A minibinder against a Pseudomonas hydrolase

The binder covered a patch on a hydrolase from an unclassified Pseudomonas, made of a long loop, the helix following it, and a tryptophan from a helix near the N-terminus. This surface mixed hydrophobic side chains with charged groups and accessible backbone.

Target sequence: MRQVLLINQVQSTFEPPEWLVDGVRALSAQILTFGALTLHDEAHTPFQQQAGWHPAASDHCMHEADRVFIKHGYGLGREALDCLRELHPERVLVCGVGADSGLLAVGFSLFDAGLTPTLVTDLTIGSWLDRSGHTGMALWAEHLQRVTTRAEVLASLQVAG

Starting binder, a helical chain of 84 residues: MRRRLEILARLSGNPELLAVLTRALFVLDDDDFELVAEALEQDREAADELKEDQDRAVDEAASREEADEAVREVFDDFVREVRQ

Backbone model:
Amino acid sequence: MRQVLLINQVQSTFEPPEWLVDGVRALSAQILTFGALTLHDEAHTPFQQQAGWHPAASDHCMHEADRVFIKHGYGLGREALDCLRELHPERVLVCGVGADSGLLAVGFSLFDAGLTPTLVTDLTIGSWLDRSGHTGMALWAEHLQRVTTRAEVLASLQVAG
Amino acid sequence: MRRRLEILARLSGNPELLAVLTRALFVLDDDDFELVAEALEQDREAADELKEDQDRAVDEAASREEADEAVREVFDDFVREVRQ
Repeated sequence: MRQVLLINQVQSTFEPPEWLVDGVRALSAQILTFGALTLHDEAHTPFQQQAGWHPAASDHCMHEADRVFIKHGYGLGREALDCLRELHPERVLVCGVGADSGLLAVGFSLFDAGLTPTLVTDLTIGSWLDRSGHTGMALWAEHLQRVTTRAEVLASLQVAG
Repeated sequence: MRRRLEILARLSGNPELLAVLTRALFVLDDDDFELVAEALEQDREAADELKEDQDRAVDEAASREEADEAVREVFDDFVREVRQ
């Protein structure tokens, strides 16, 4: 199976727990991996005006990635979607931070692009609304349907070889 | 889950309480959920503390599984306290 990994917002801005950082690092070593890095640019996405808060203007992915896509809002931009479409993946595995917010928006962006987003639930947490991620994972399952676990992903790589 | 959602609907005028109880939807059964909702209506400081305890449980865990267990324990401990 041709599949790629997209790790969303695992960066110091969102204070991911060590288990999440360690887990995405371990999985990223086995799969072609991309990062989605959220950086503030008020001219592009006026977070301060609209929400009274904004992400950091500089940060970095806390994991390795073959490419990092910078985003200034919630969803994935056209450049990233075009890059992923050119790979013709059978699915895009998604994990990281913001299951009820930016990660969900990334999921919808991928779905709308026909990229078959699939959430790796045991490598996912939510926003500060529900840090456990349960709310976001329920929304993902309802709207995007496809969920998986790290163990299932690793098993799928053995079959593909 | 229908009963818990009906309770949440009755609390629609209190968005901060709704946010805390939304976390409980996936953890507590109907009876415990109703008990917690009633207690938190009377004690907004306890609602804030539950939110902080849940966040800490996720952040201090060693794994996804431990995070889920710790979050459940936070709510179970509160239920136990309210029932005393």

All structures and effects on binding here were computed rather than measured, so they are at best reasonable guesses. Each trial mutated the incumbent, the best design so far, and was compared with it. Residues belong to the binder unless assigned to the target.

1. Q54→V, R64→L and V71→N together greatly reduced predicted binding. R64, in helix 5, had lain against target W19 and D122 while hydrogen-bonding to target H134 and the backbone of target T124 and S132. Q54 had no stable contact, and V71 only grazed target S132. Leucine cannot supply those hydrogen bonds, a plausible cause, but the mutant could not be placed reliably on the target.

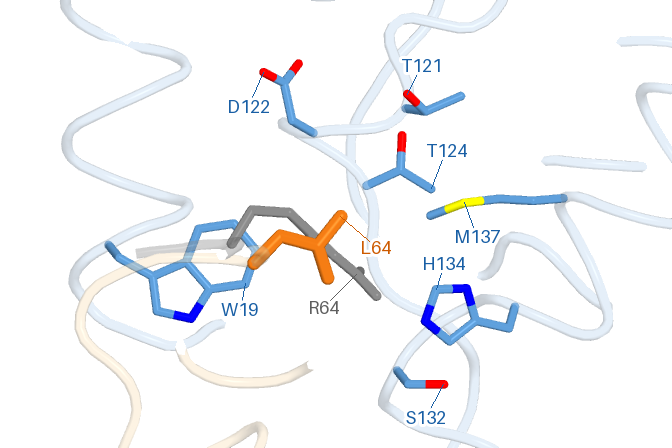
R64→L near target W19, D122 and H134, with the old side chain gray, the new one orange and target residues blue. Here and below, any dashes link polar atoms that lie close in one sampled model; only those that persist from model to model count as bonds in the text.

2. With A19→L, R23→L and D68→E, the design underperformed badly in silico. In helix 2, L19 settled against target L129, while L23 still touched target D130 but lacked the arginine's hydrogen bonds to the backbone of target W128 and L129. Target H134 also lost its hydrogen bonds with positions 64 and 68. Added packing apparently did not repay the lost polar contacts.

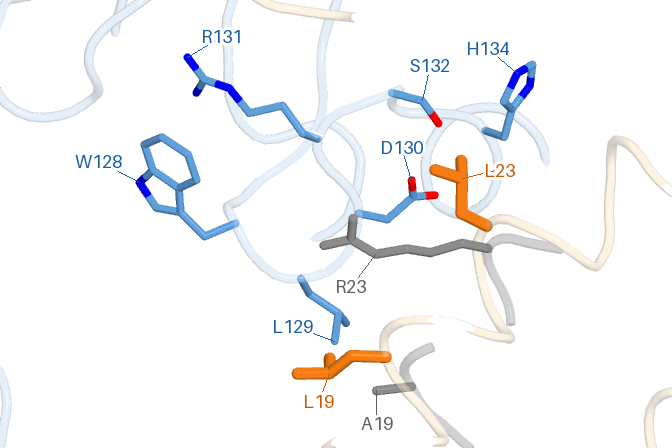
R23→L and A19→L beside target W128, L129 and D130.

3. D55→W, in helix 4, was disfavored by the calculation. The aspartate had rested on target W128, and the tryptophan reached target S127 and R131 as well. These broader contacts did not explain the loss, though an indole may have been too bulky beside the loop.

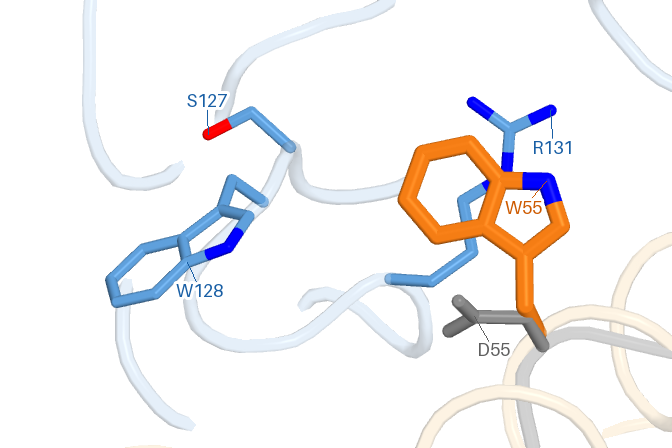
D55→W with target S127, W128 and R131.

4. For D68→E alone, the predicted effect was negative. The hydrogen bond from helix 5 to target H134 gave way to glancing contacts with target H134 and M137. Since the charge was conserved, the extra methylene probably put the carboxylate out of position.

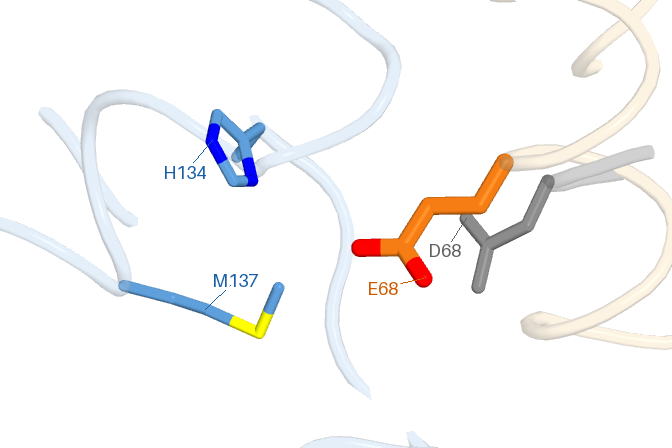
D68→E next to target H134 and M137.

5. T22→M, F33→Y and K51→V improved predicted binding and were carried forward. T22 had leaned on target T135, which M22 only brushed, and V51 lost the lysine's faint contact with target W128. Position 33, in helix 3, had no lasting contact either way. Nothing in these contacts accounted for the gain.

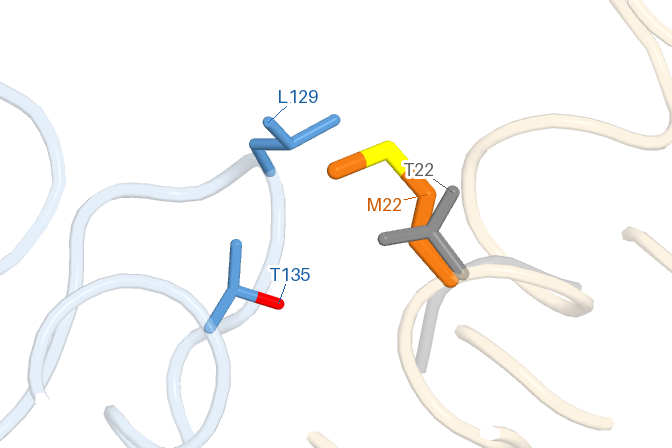
T22→M near target L129 and T135.

6. On introducing D59→Q, S63→Y and A67→S, the modelled interface deteriorated. Position 59 exchanged its salt bridge with target R131 for a hydrogen bond to the backbone of target E15 and packing against target P17. Positions 63 and 67 still only skimmed target W19, while E65 came close to the like-charged target D122. Poorer electrostatics was a reasonable explanation.

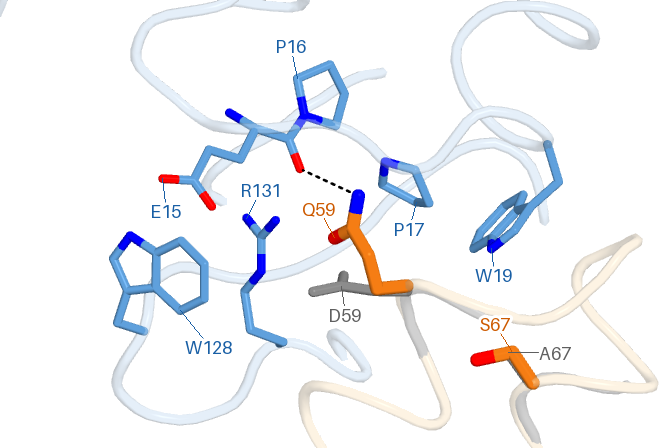
D59→Q and A67→S with target E15, P17, W19 and R131.

7. F26→D, R64→S and A67→F were strongly disfavored by the calculation, and no dependable binding mode emerged. F26, in the loop after helix 2, had covered target H134, T135 and A138. Replacing that ring with a charge, shortening R64 or adding bulk near target W19 could each have contributed.

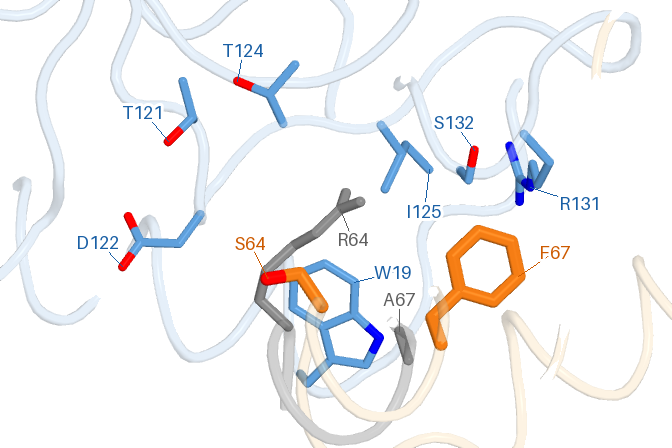
R64→S and A67→F near target W19, D122 and S132.

8. V71→Q, in helix 5, underperformed in silico. Glutamine made fuller contact with target S132 than valine had, so lost contact was not the explanation. Partly burying an amide without a new hydrogen bond to the target may have been costly.

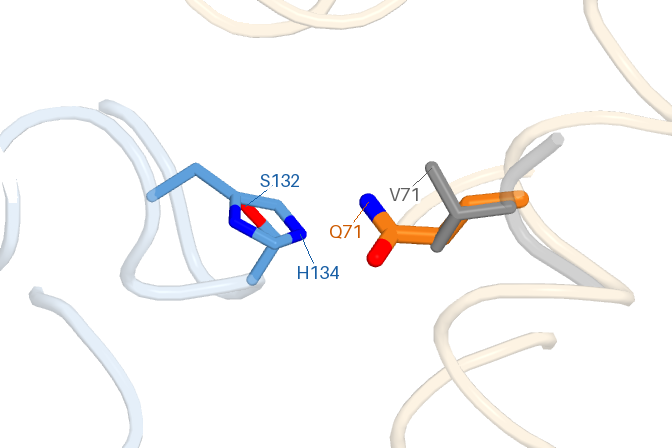
V71→Q beside target S132 and H134.

9. D55→F, A61→L and R64→Y had a large negative predicted effect, leaving the binder's placement uncertain. D55 had sat against target W128 and R131, and loop residue A61 at the fringe of target W19. Loss of the R64 network and an aromatic at 55 both echoed earlier setbacks, but their shares could not be separated.

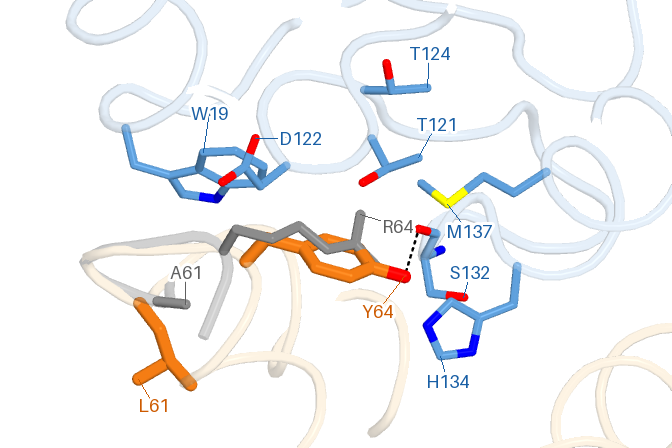
R64→Y and A61→L with target W19, D122 and H134.

10. V58→I left predicted binding essentially unchanged, and the incumbent stayed. Like valine, isoleucine in this helix 4 position nestled against target R131 and S132 and hydrogen-bonded through its backbone to target W19. The site seemed to tolerate an extra carbon without rewarding it.

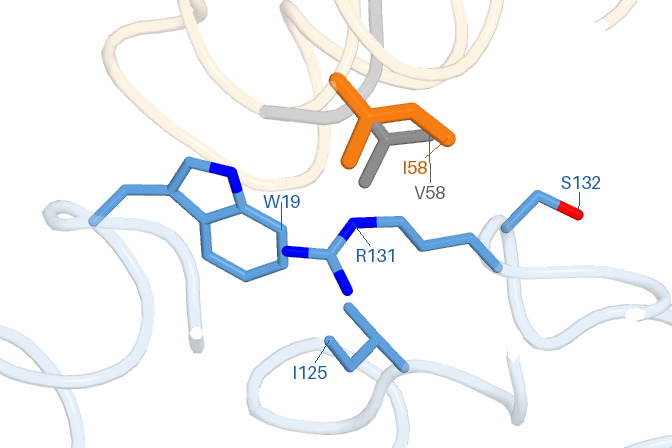
V58→I among target W19, R131 and S132.

11. After V58→A, D59→E and A61→S, the modelled interface deteriorated sharply, with no trustworthy complex to inspect. Alanine may have been too small to fill the space against target R131 and S132, and the longer glutamate may have strained the salt bridge to target R131. A61 had been only marginally in contact.

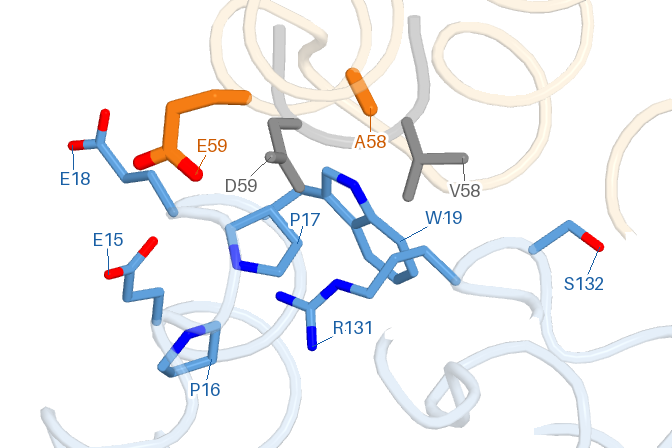
V58→A and D59→E near target W19, R131 and S132.

12. L40→V, R44→P and V58→I outperformed the incumbent in silico, and all were kept. Positions 40 (helix 3) and 44 (helix 4) had no persistent target contact before or after, and I58 retained the valine's partners. Elsewhere, L18 and A19 gained packing against target L129. Because V58→I alone had been neutral, the other mutations probably mattered, perhaps by adjusting how the helices sat together.

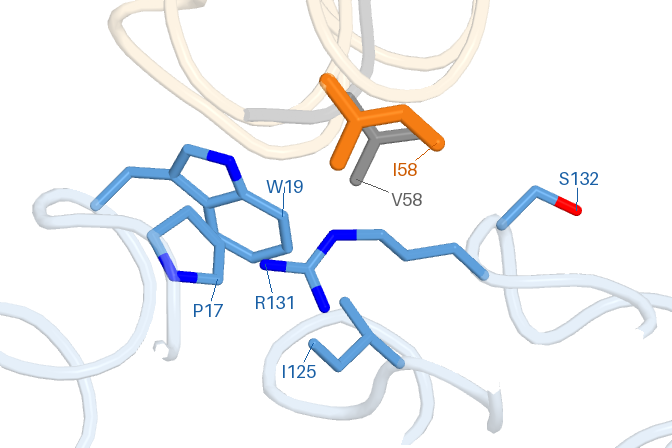
V58→I with target P17, W19, R131 and S132.

13. E16→I was favored by the calculation and joined the incumbent. The glutamate, in helix 2, had found no regular partner on the target, whereas isoleucine lay against target W128. V51 also met that ring and I58 reached target P17, although A19 left target L129. Covering the indole with a branched hydrophobic side chain was the likely benefit.

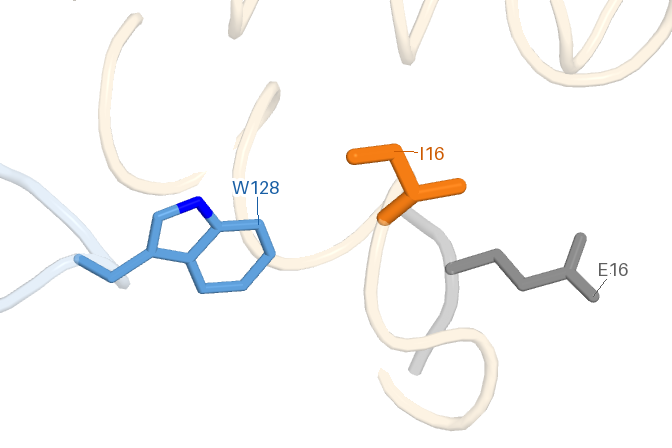
E16→I beside target W128.

14. With F26→T, D55→W and R64→V, predicted binding was much reduced. T26 let go of the target helix, and V64 still touched target W19 and D122 but made none of the arginine's hydrogen bonds. W55 packed against target W128 and R131 and hydrogen-bonded to the former's backbone, while R23 lost its own bond there. The new contacts seemingly could not offset the losses.

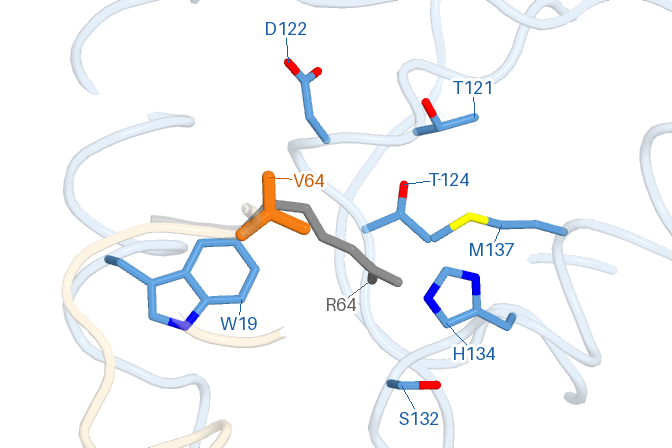
R64→V near target W19, D122, T124 and H134.

15. The predicted effect of P15→M, L18→V and S63→T was negative. Positions 15 and 63 remained peripheral, but the shorter V18 scarcely reached target L129, where leucine had packed. Contacts of V51 with target W128 and of I58 with target P17 also disappeared, suggesting a looser hydrophobic fit.

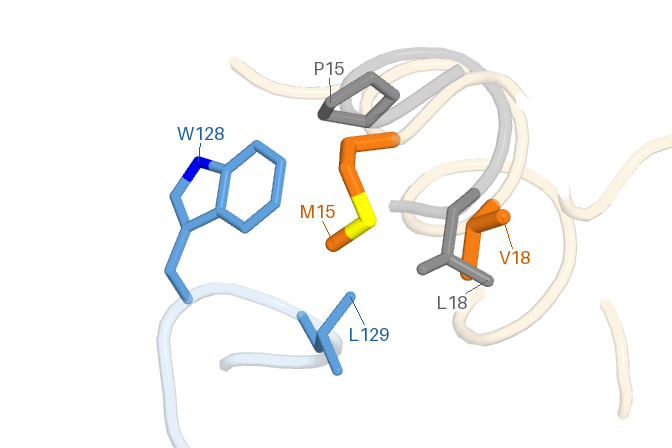
P15→M and L18→V with target W128 and L129.

16. A19→F, S63→I and R64→Y underperformed by a wide margin in silico. Y64 kept the packing against target W19 and D122 without the hydrogen bonds, and I63 stayed marginal. Position 19 switched from target W128 to target L129, while I16, L18 and V51 lost their packing against that pair. Crowding by phenylalanine may have compounded the loss of arginine.

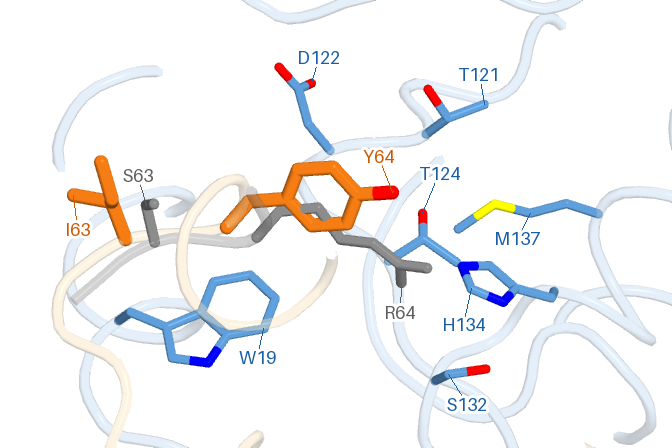
R64→Y and S63→I near target W19, D122, S132 and H134.

The best design overall came from trial 13. It carried E16→I, T22→M, F33→Y, L40→V, R44→P, K51→V and V58→I, had a confidently modelled interface, and far outperformed the starting binder in silico.

Final sequence: MRRRLEILARLSGNPILLAVLMRALFVLDDDDYELVAEAVEQDPEAADELVEDQDRAIDEAASREEADEAVREVFDDFVREVRQ

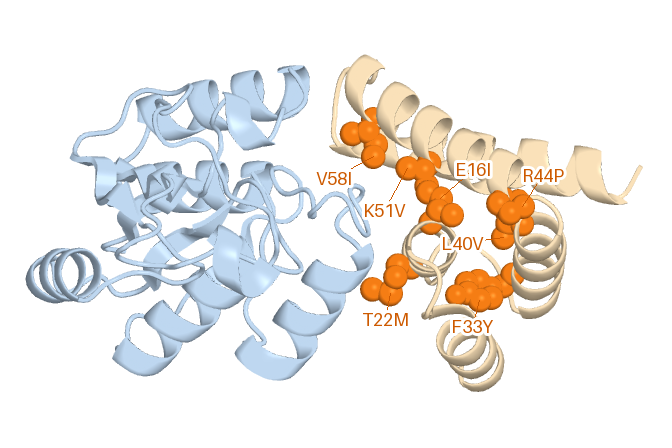
The whole final complex, with the target pale blue, the binder pale orange and side chains that differ from the start as orange spheres.

Against this target, the predictions favored keeping a precise set of polar contacts: arginine at 64 to reach the target's loop backbone and H134, aspartate at 68 for that same histidine, aspartate at 59 for target R131, and arginine at 23 for the backbone of target W128 and L129. Of these, only D68 was tested alone, although every design lacking R64 fared far worse.

Around those contacts, the predictions favored hydrophobic cover: isoleucine at 16 on target W128, leucine at 18 on target L129, phenylalanine at 26 on the target helix, and valine or isoleucine at 58 against target R131 and S132. The evidence at 18 and 26 came only from combined mutations. The calculation disfavored lengthening D68, glutamine at 71 and large aromatics at 55, and designs that traded hydrogen bonds for extra packing consistently lost ground.